# Sequence variation in a minibinder against a *Staphylococcus equorum* DUF2977 protein

The target, a DUF2977 domain-containing protein or one domain of it, has the sequence: MKIKLNETNEITDYARVGNIVGSIDITDEELPYNFFSEFHPRKFIYDQKLGIIENNNFELHSDFERNNISGAENQIEVIKKQVDEVFKTYSERIKKIEDTLGIKSNS

The 90-residue starting binder is: SPRIIEFQLSEGNDSVHFRMEVGDDTVTVRVTFNGRSKTVTVPVEKMAGPIRALESAEDDDAVTLSVEDGQVKITDANGNTYTFDLPDAN

The predicted pose of the binder on its target:
Amino acid sequence: MKIKLNETNEITDYARVGNIVGSIDITDEELPYNFFSEFHPRKFIYDQKLGIIENNNFELHSDFERNNISGAENQIEVIKKQVDEVFKTYSERIKKIEDTLGIKSNS
Amino acid sequence: SPRIIEFQLSEGNDSVHFRMEVGDDTVTVRVTFNGRSKTVTVPVEKMAGPIRALESAEDDDAVTLSVEDGQVKITDANGNTYTFDLPDAN
Repeated sequence: MKIKLNETNEITDYARVGNIVGSIDITDEELPYNFFSEFHPRKFIYDQKLGIIENNNFELHSDFERNNISGAENQIEVIKKQVDEVFKTYSERIKKIEDTLGIKSNS
Repeated sequence: SPRIIEFQLSEGNDSVHFRMEVGDDTVTVRVTFNGRSKTVTVPVEKMAGPIRALESAEDDDAVTLSVEDGQVKITDANGNTYTFDLPDAN
């Protein structure tokens, strides 16, 4: 049978019969017991030592996007927090100047 | 010759599963697009081309499988193509 791998060795396509452009040959004995019943693109990876195994980083499309975004969102959230602290400090300095001068701020 | 012909193709974020069950008199084809399925049962004679193309046991590389233009496409060694519409989105 054929499988197709992406650049991170995740299985995106398979064919039990016929060919897929850019695919490789494997035997059915190399497959985990749940391959055909539970297949999703990127759910399985091809490891040269371990063979075909489940991808520990795989989640369903909606959960996968949320979890990968959550990693990036954590980094963005840290940056946002740092920016908010700077703005808070700056806003406090502006407010002290306004209070000293009796100026009303529109913000 | 195989009685079950099955493959799974990806196109971007979309996935297509194709399953053909070849009986004595009829062929059942199921195409699944992102969880939506369409099943057709026809006389085996109407599928003679794709069955012959896919049952060539010696050279799987002669038959190419793809998804194009909202269809599953099977291309044989002679360049003949056999197409199956994807299920509607509704």

The site centres on target residues Thr12 to Ile20, a strand and the following loop. The binder's first strand pairs with this stretch, while binder Asp60, Val63 and Leu65 form backbone hydrogen bonds with target Asn19. All structures and mutational effects are computed rather than measured. Each variant mutates the template, the best binder so far.

## 1. L9F, S15P and L65K

Binder Leu9, Ser15 and Leu65 rest against target Ile20, Pro41 and Gly18, respectively. With L9F, S15P and L65K in place, predicted engagement is far worse than the template's. No reliable pose emerges. Proline may disrupt the second strand, although either leucine replacement could also contribute.

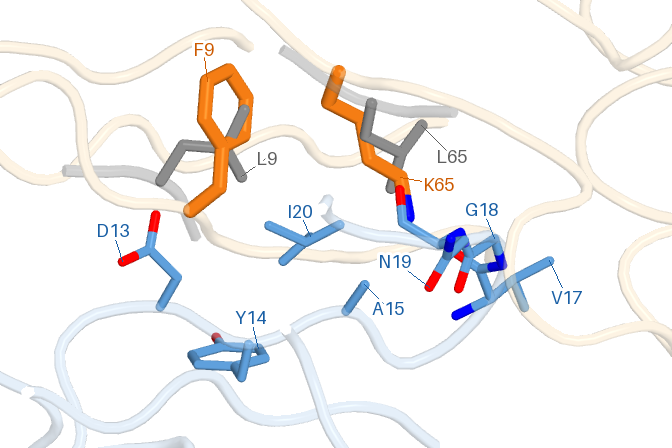
L65K and L9F near target Gly18, Asn19 and Ile20, with old side chains gray, new ones orange and target residues blue. Throughout, dashed lines are the polar contacts of just the one model drawn; the text goes by what most predictions agree on, which may be fewer bonds.

## 2. A62E and D69N

Binder loop residues Ala62 and Asp69 make no consistent target contact. For A62E with D69N, computed binding is much lower. The binder's placement becomes uncertain, perhaps because a third consecutive acid disturbs the loop that meets target Asn19.

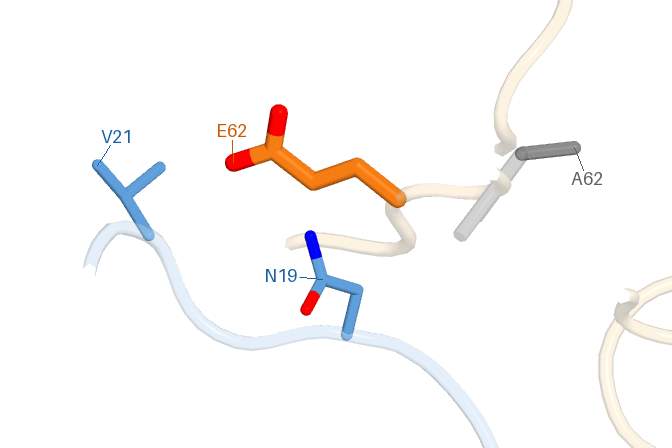
A62E beside target Asn19 and Val21.

## 3. S10E and D60Y

Binder Ser10 hydrogen-bonds to target Thr12 and Asp13, while binder Asp60 contacts target Gly18 and Asn19. Against the template, S10E with D60Y likely loses heavily on predicted binding. The complex is poorly defined. Glutamate cannot donate serine's side-chain hydrogen bond and may repel target Asp13.

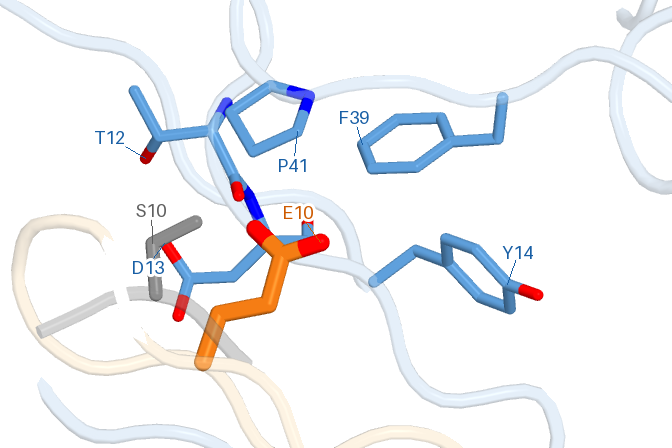
S10E near target Thr12, Asp13 and Tyr14.

## 4. E6V, D60N and D61N

Binder Glu6 and Asp61 form salt bridges with target Arg16 and Lys2, and binder Asp60 meets the target loop. Together, E6V, D60N and D61N are expected to weaken binding greatly. No dependable pose remains, plausibly because neutral side chains sustain neither bridge.

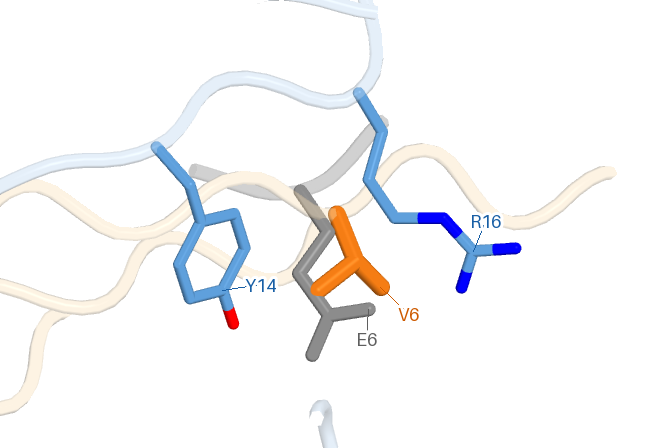
E6V beside target Tyr14 and Arg16.

## 5. E6D, V63S and L65Q

Binder Glu6 pairs with target Arg16, and binder Val63 and Leu65 with target Asn19. With E6D, V63S and L65Q in place, modelled engagement is far poorer. The docking is unresolved. Aspartate keeps the charge but may lack reach, and the polar replacements may loosen the segment holding target Asn19.

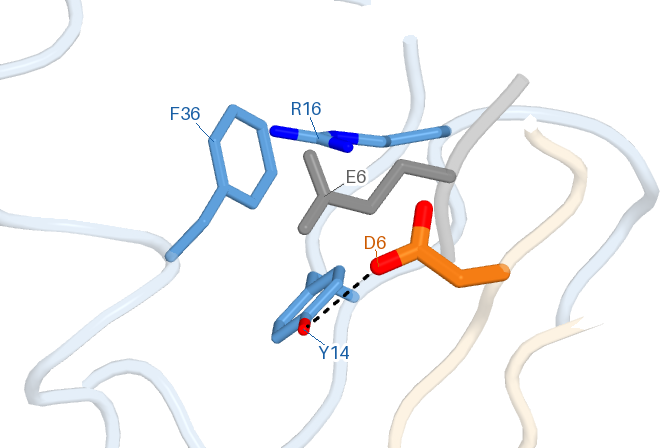
E6D with target Tyr14, Arg16 and Phe36.

## 6. F7T, N13D and T64I

In the binder, Phe7 lies against target Ala15, Thr64 grazes target Asn19 and Val21, and Asn13 has no regular partner. For F7T, N13D and T64I, predicted binding is much lower. No clear interface forms, possibly because threonine cannot fill the space left by the aromatic ring.

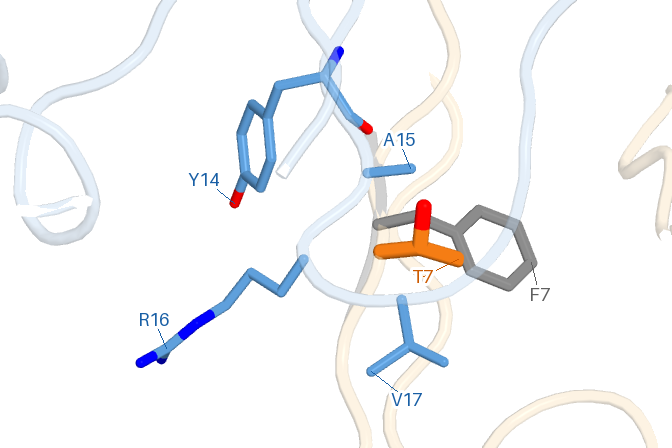
F7T opposite target Tyr14 to Val17.

## 7. Q8Y, L65V and D69N

Binder Gln8 contacts target Tyr14 and Phe39, and binder Leu65 contacts target Gly18 and Asn19; binder Asp69 is unengaged. Against the template, Q8Y with L65V and D69N likely wins on predicted binding, and this variant becomes the template.

In a shifted pose, binder Tyr8 keeps glutamine's contacts and adds target Pro41, which binder Ser15 releases. Binder Val65 retains its backbone bond but leaves target Gly18, and binder Ser10 loses its packing against target Thr12. An aromatic ring plausibly suits the cluster of target rings, although no variant isolates Q8Y.

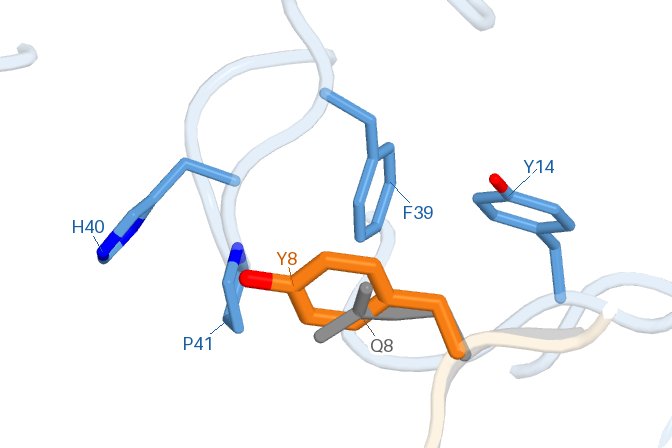
Q8Y among target Tyr14, Phe39, His40 and Pro41.

## 8. N34D and A62E

Binder Asn34 brushes target Phe64, while binder Ala62 has no lasting contact. N34D with A62E is expected to weaken binding. The pose shifts and neither acid finds a stable partner, so the added charge may carry a cost without compensation.

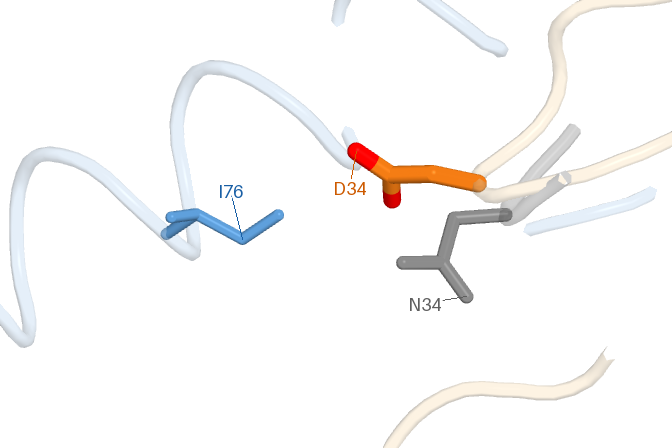
N34D with target Ile76.

## 9. G49N, A62E and V72L

Binder Gly49 (helix), Ala62 (loop) and Val72 (sixth strand) lack persistent target contacts. With G49N, A62E and V72L in place, predicted engagement is far worse. No trustworthy pose is found. A62E has now accompanied three losses, which implicates it without proving it responsible.

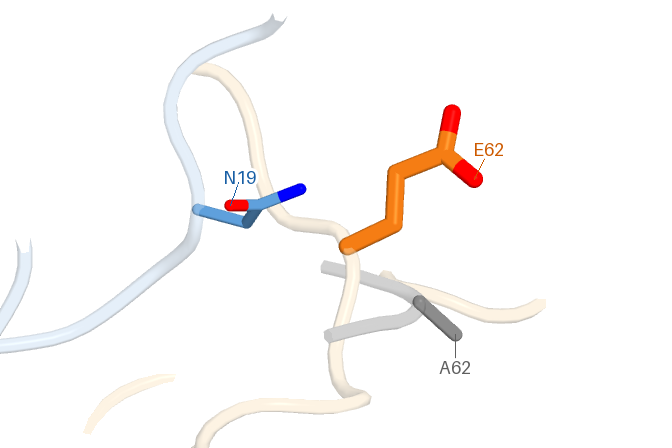
A62E near target Asn19.

## 10. V22E, E45A and T81V

Binder Val22 (loop), Glu45 (helix) and Thr81 (seventh strand) lie outside the interface. For V22E, E45A and T81V, computed binding is higher, and all three enter the template.

The new residues also stay off the target, but the pose adjusts so that binder Arg3 and Ile5 meet target Val17. Binder Arg19 moves away from the like-charged target Arg16, while binder Asp60 replaces Asp61 near target Asp25. The benefit appears indirect, perhaps arising from the extended packing.

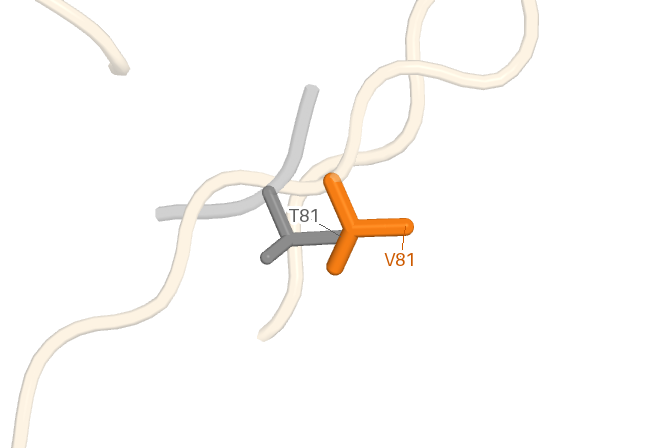
T81V, with no target residue close enough to draw.

## 11. Y8D, R36Q and D60V

Binder Tyr8 sits against the target's ring cluster, binder Asp60 hydrogen-bonds to target Met1 and Asn19, and binder Arg36 is unengaged. Against the template, Y8D with R36Q and D60V likely loses by a wide margin on predicted binding. The pose is indeterminate. A small, charged aspartate is probably ill suited to this largely nonpolar patch.

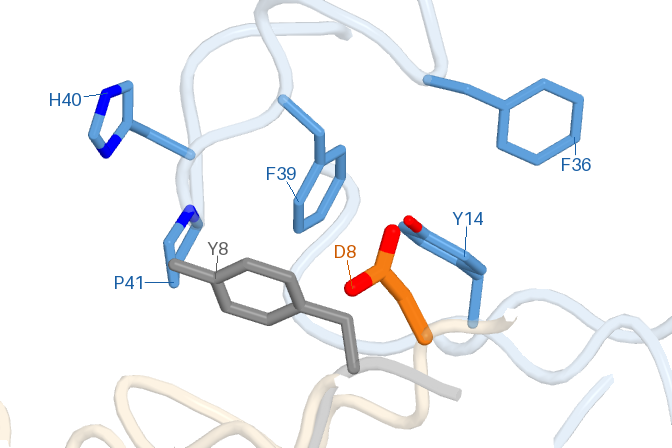
Y8D facing target Tyr14, Phe39 and Pro41.

## 12. L9Q and N34D

Binder Leu9 touches target Ile20, whereas binder Asn34 now has no consistent partner. L9Q with N34D is expected to weaken binding sharply. No convincing complex results. Glutamine may spoil a hydrophobic pairing, though N34D also featured in an earlier loss.

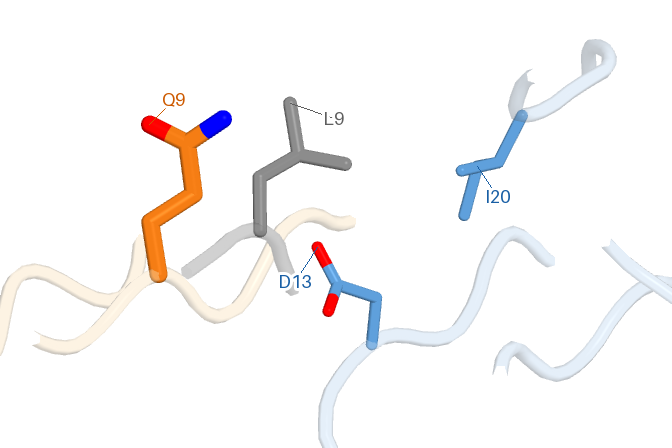
L9Q near target Asp13 and Ile20.

## 13. E6D and L9K

Binder Glu6 hydrogen-bonds to target Tyr14 and bridges to target Arg16, while binder Leu9 meets target Ile20. With E6D and L9K in place, modelled engagement falls far below the template's. Placement is unreliable, and both the shorter acid and a charge beside isoleucine are plausible causes.

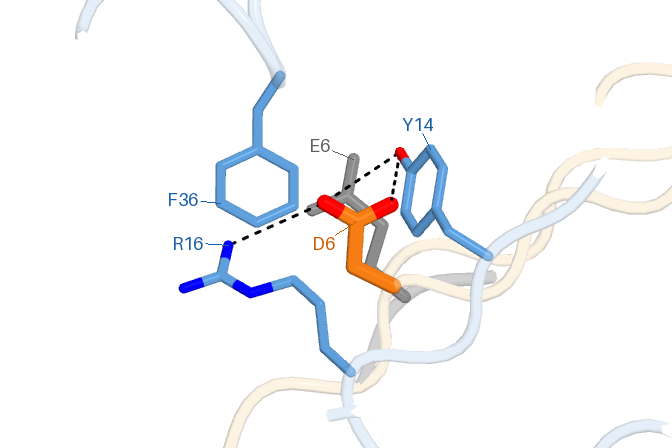
E6D alongside target Tyr14, Arg16 and Phe36.

## 14. H17Q, N34S and G35K

Binder His17, on the second strand, lightly contacts target Tyr14; binder loop residues Asn34 and Gly35 are unengaged. For H17Q, N34S and G35K, predicted binding is much lower. No pose is well supported, and the contacts do not explain why. The loop may need glycine's flexibility.

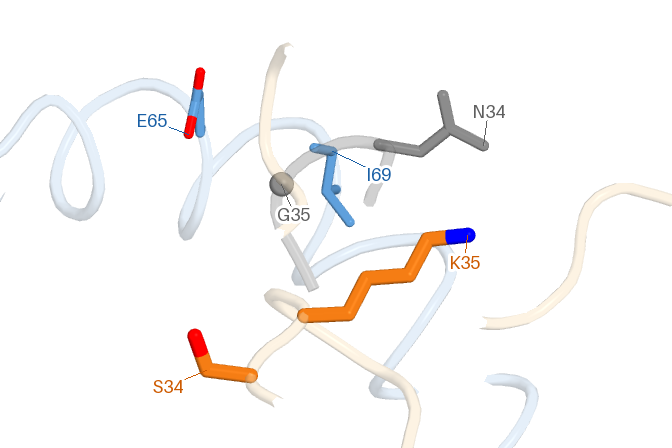
G35K and N34S with target Glu65 and Ile69.

## 15. I4L, L54K and D60Y

In the binder, Ile4 leans on target Arg16, helical Leu54 skims target Val17, and Asp60 bonds to target Met1 and Asn19. Against the template, I4L with L54K and D60Y likely loses badly on computed binding. In a different pose, binder Leu4 still touches target Arg16, but binder Lys54 and Tyr60 hold no stable contact. Losing the hydrogen bonds at position 60 may contribute.

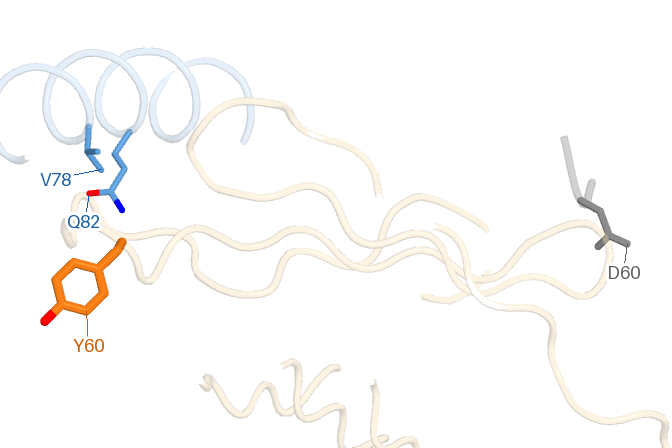
D60Y with target Val78 and Gln82.

## 16. V72L and T75V

Binder Val72 and Thr75, both on the sixth strand, make no sustained target contact. V72L with T75V is expected to improve binding, and both are retained. Neither joins the interface, but the pose shifts and binder Asp61 replaces Asp60 near target Asp25. This exchange does not explain the gain, which may reflect better packing within the binder.

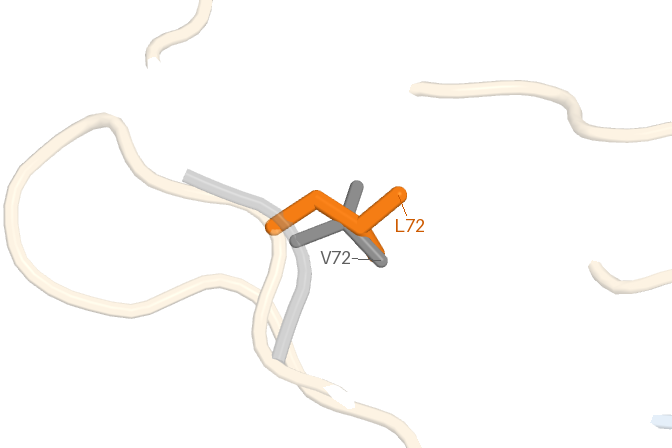
V72L, with no target residue within drawing range.

## What the target asks of a binder

Variant 16 is the best overall and is predicted to bind far better than the starting design, with a confidently modelled interface. It carries Q8Y, V22E, E45A, L65V, D69N, V72L, T75V and T81V.

Its sequence is: SPRIIEFYLSEGNDSVHFRMEEGDDTVTVRVTFNGRSKTVTVPVAKMAGPIRALESAEDDDAVTVSVENGQLKIVDANGNVYTFDLPDAN

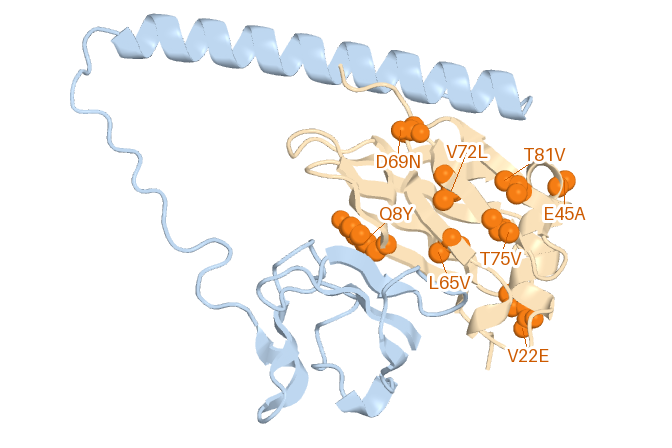
The final complex, with the target pale blue, the binder pale orange and side chains that differ from the start as orange spheres.

The predictions favor a binder strand paired with target Thr12 to Arg16. Along it, they favor glutamate at position 6 for target Arg16, phenylalanine at 7 for target Ala15, tyrosine at 8 for target Tyr14, Phe39 and Pro41, leucine at 9 for target Ile20, and serine at 10 for target Thr12. Binder residues 3 to 5 add aliphatic packing against target Arg16 and Val17. A second anchor joins the backbone of binder positions 60, 63 and 65 to target Asn19, supported by an acid at 61 for target Lys2.

The predictions disfavor shortening or neutralizing binder Glu6, placing small polar or charged groups at 7 and 8, and replacing binder Leu9, Asp60 or the small Ala62, the last tested only as glutamate. Substitutions outside the interface can help or harm. Because every variant combines mutations, these individual preferences remain inferences.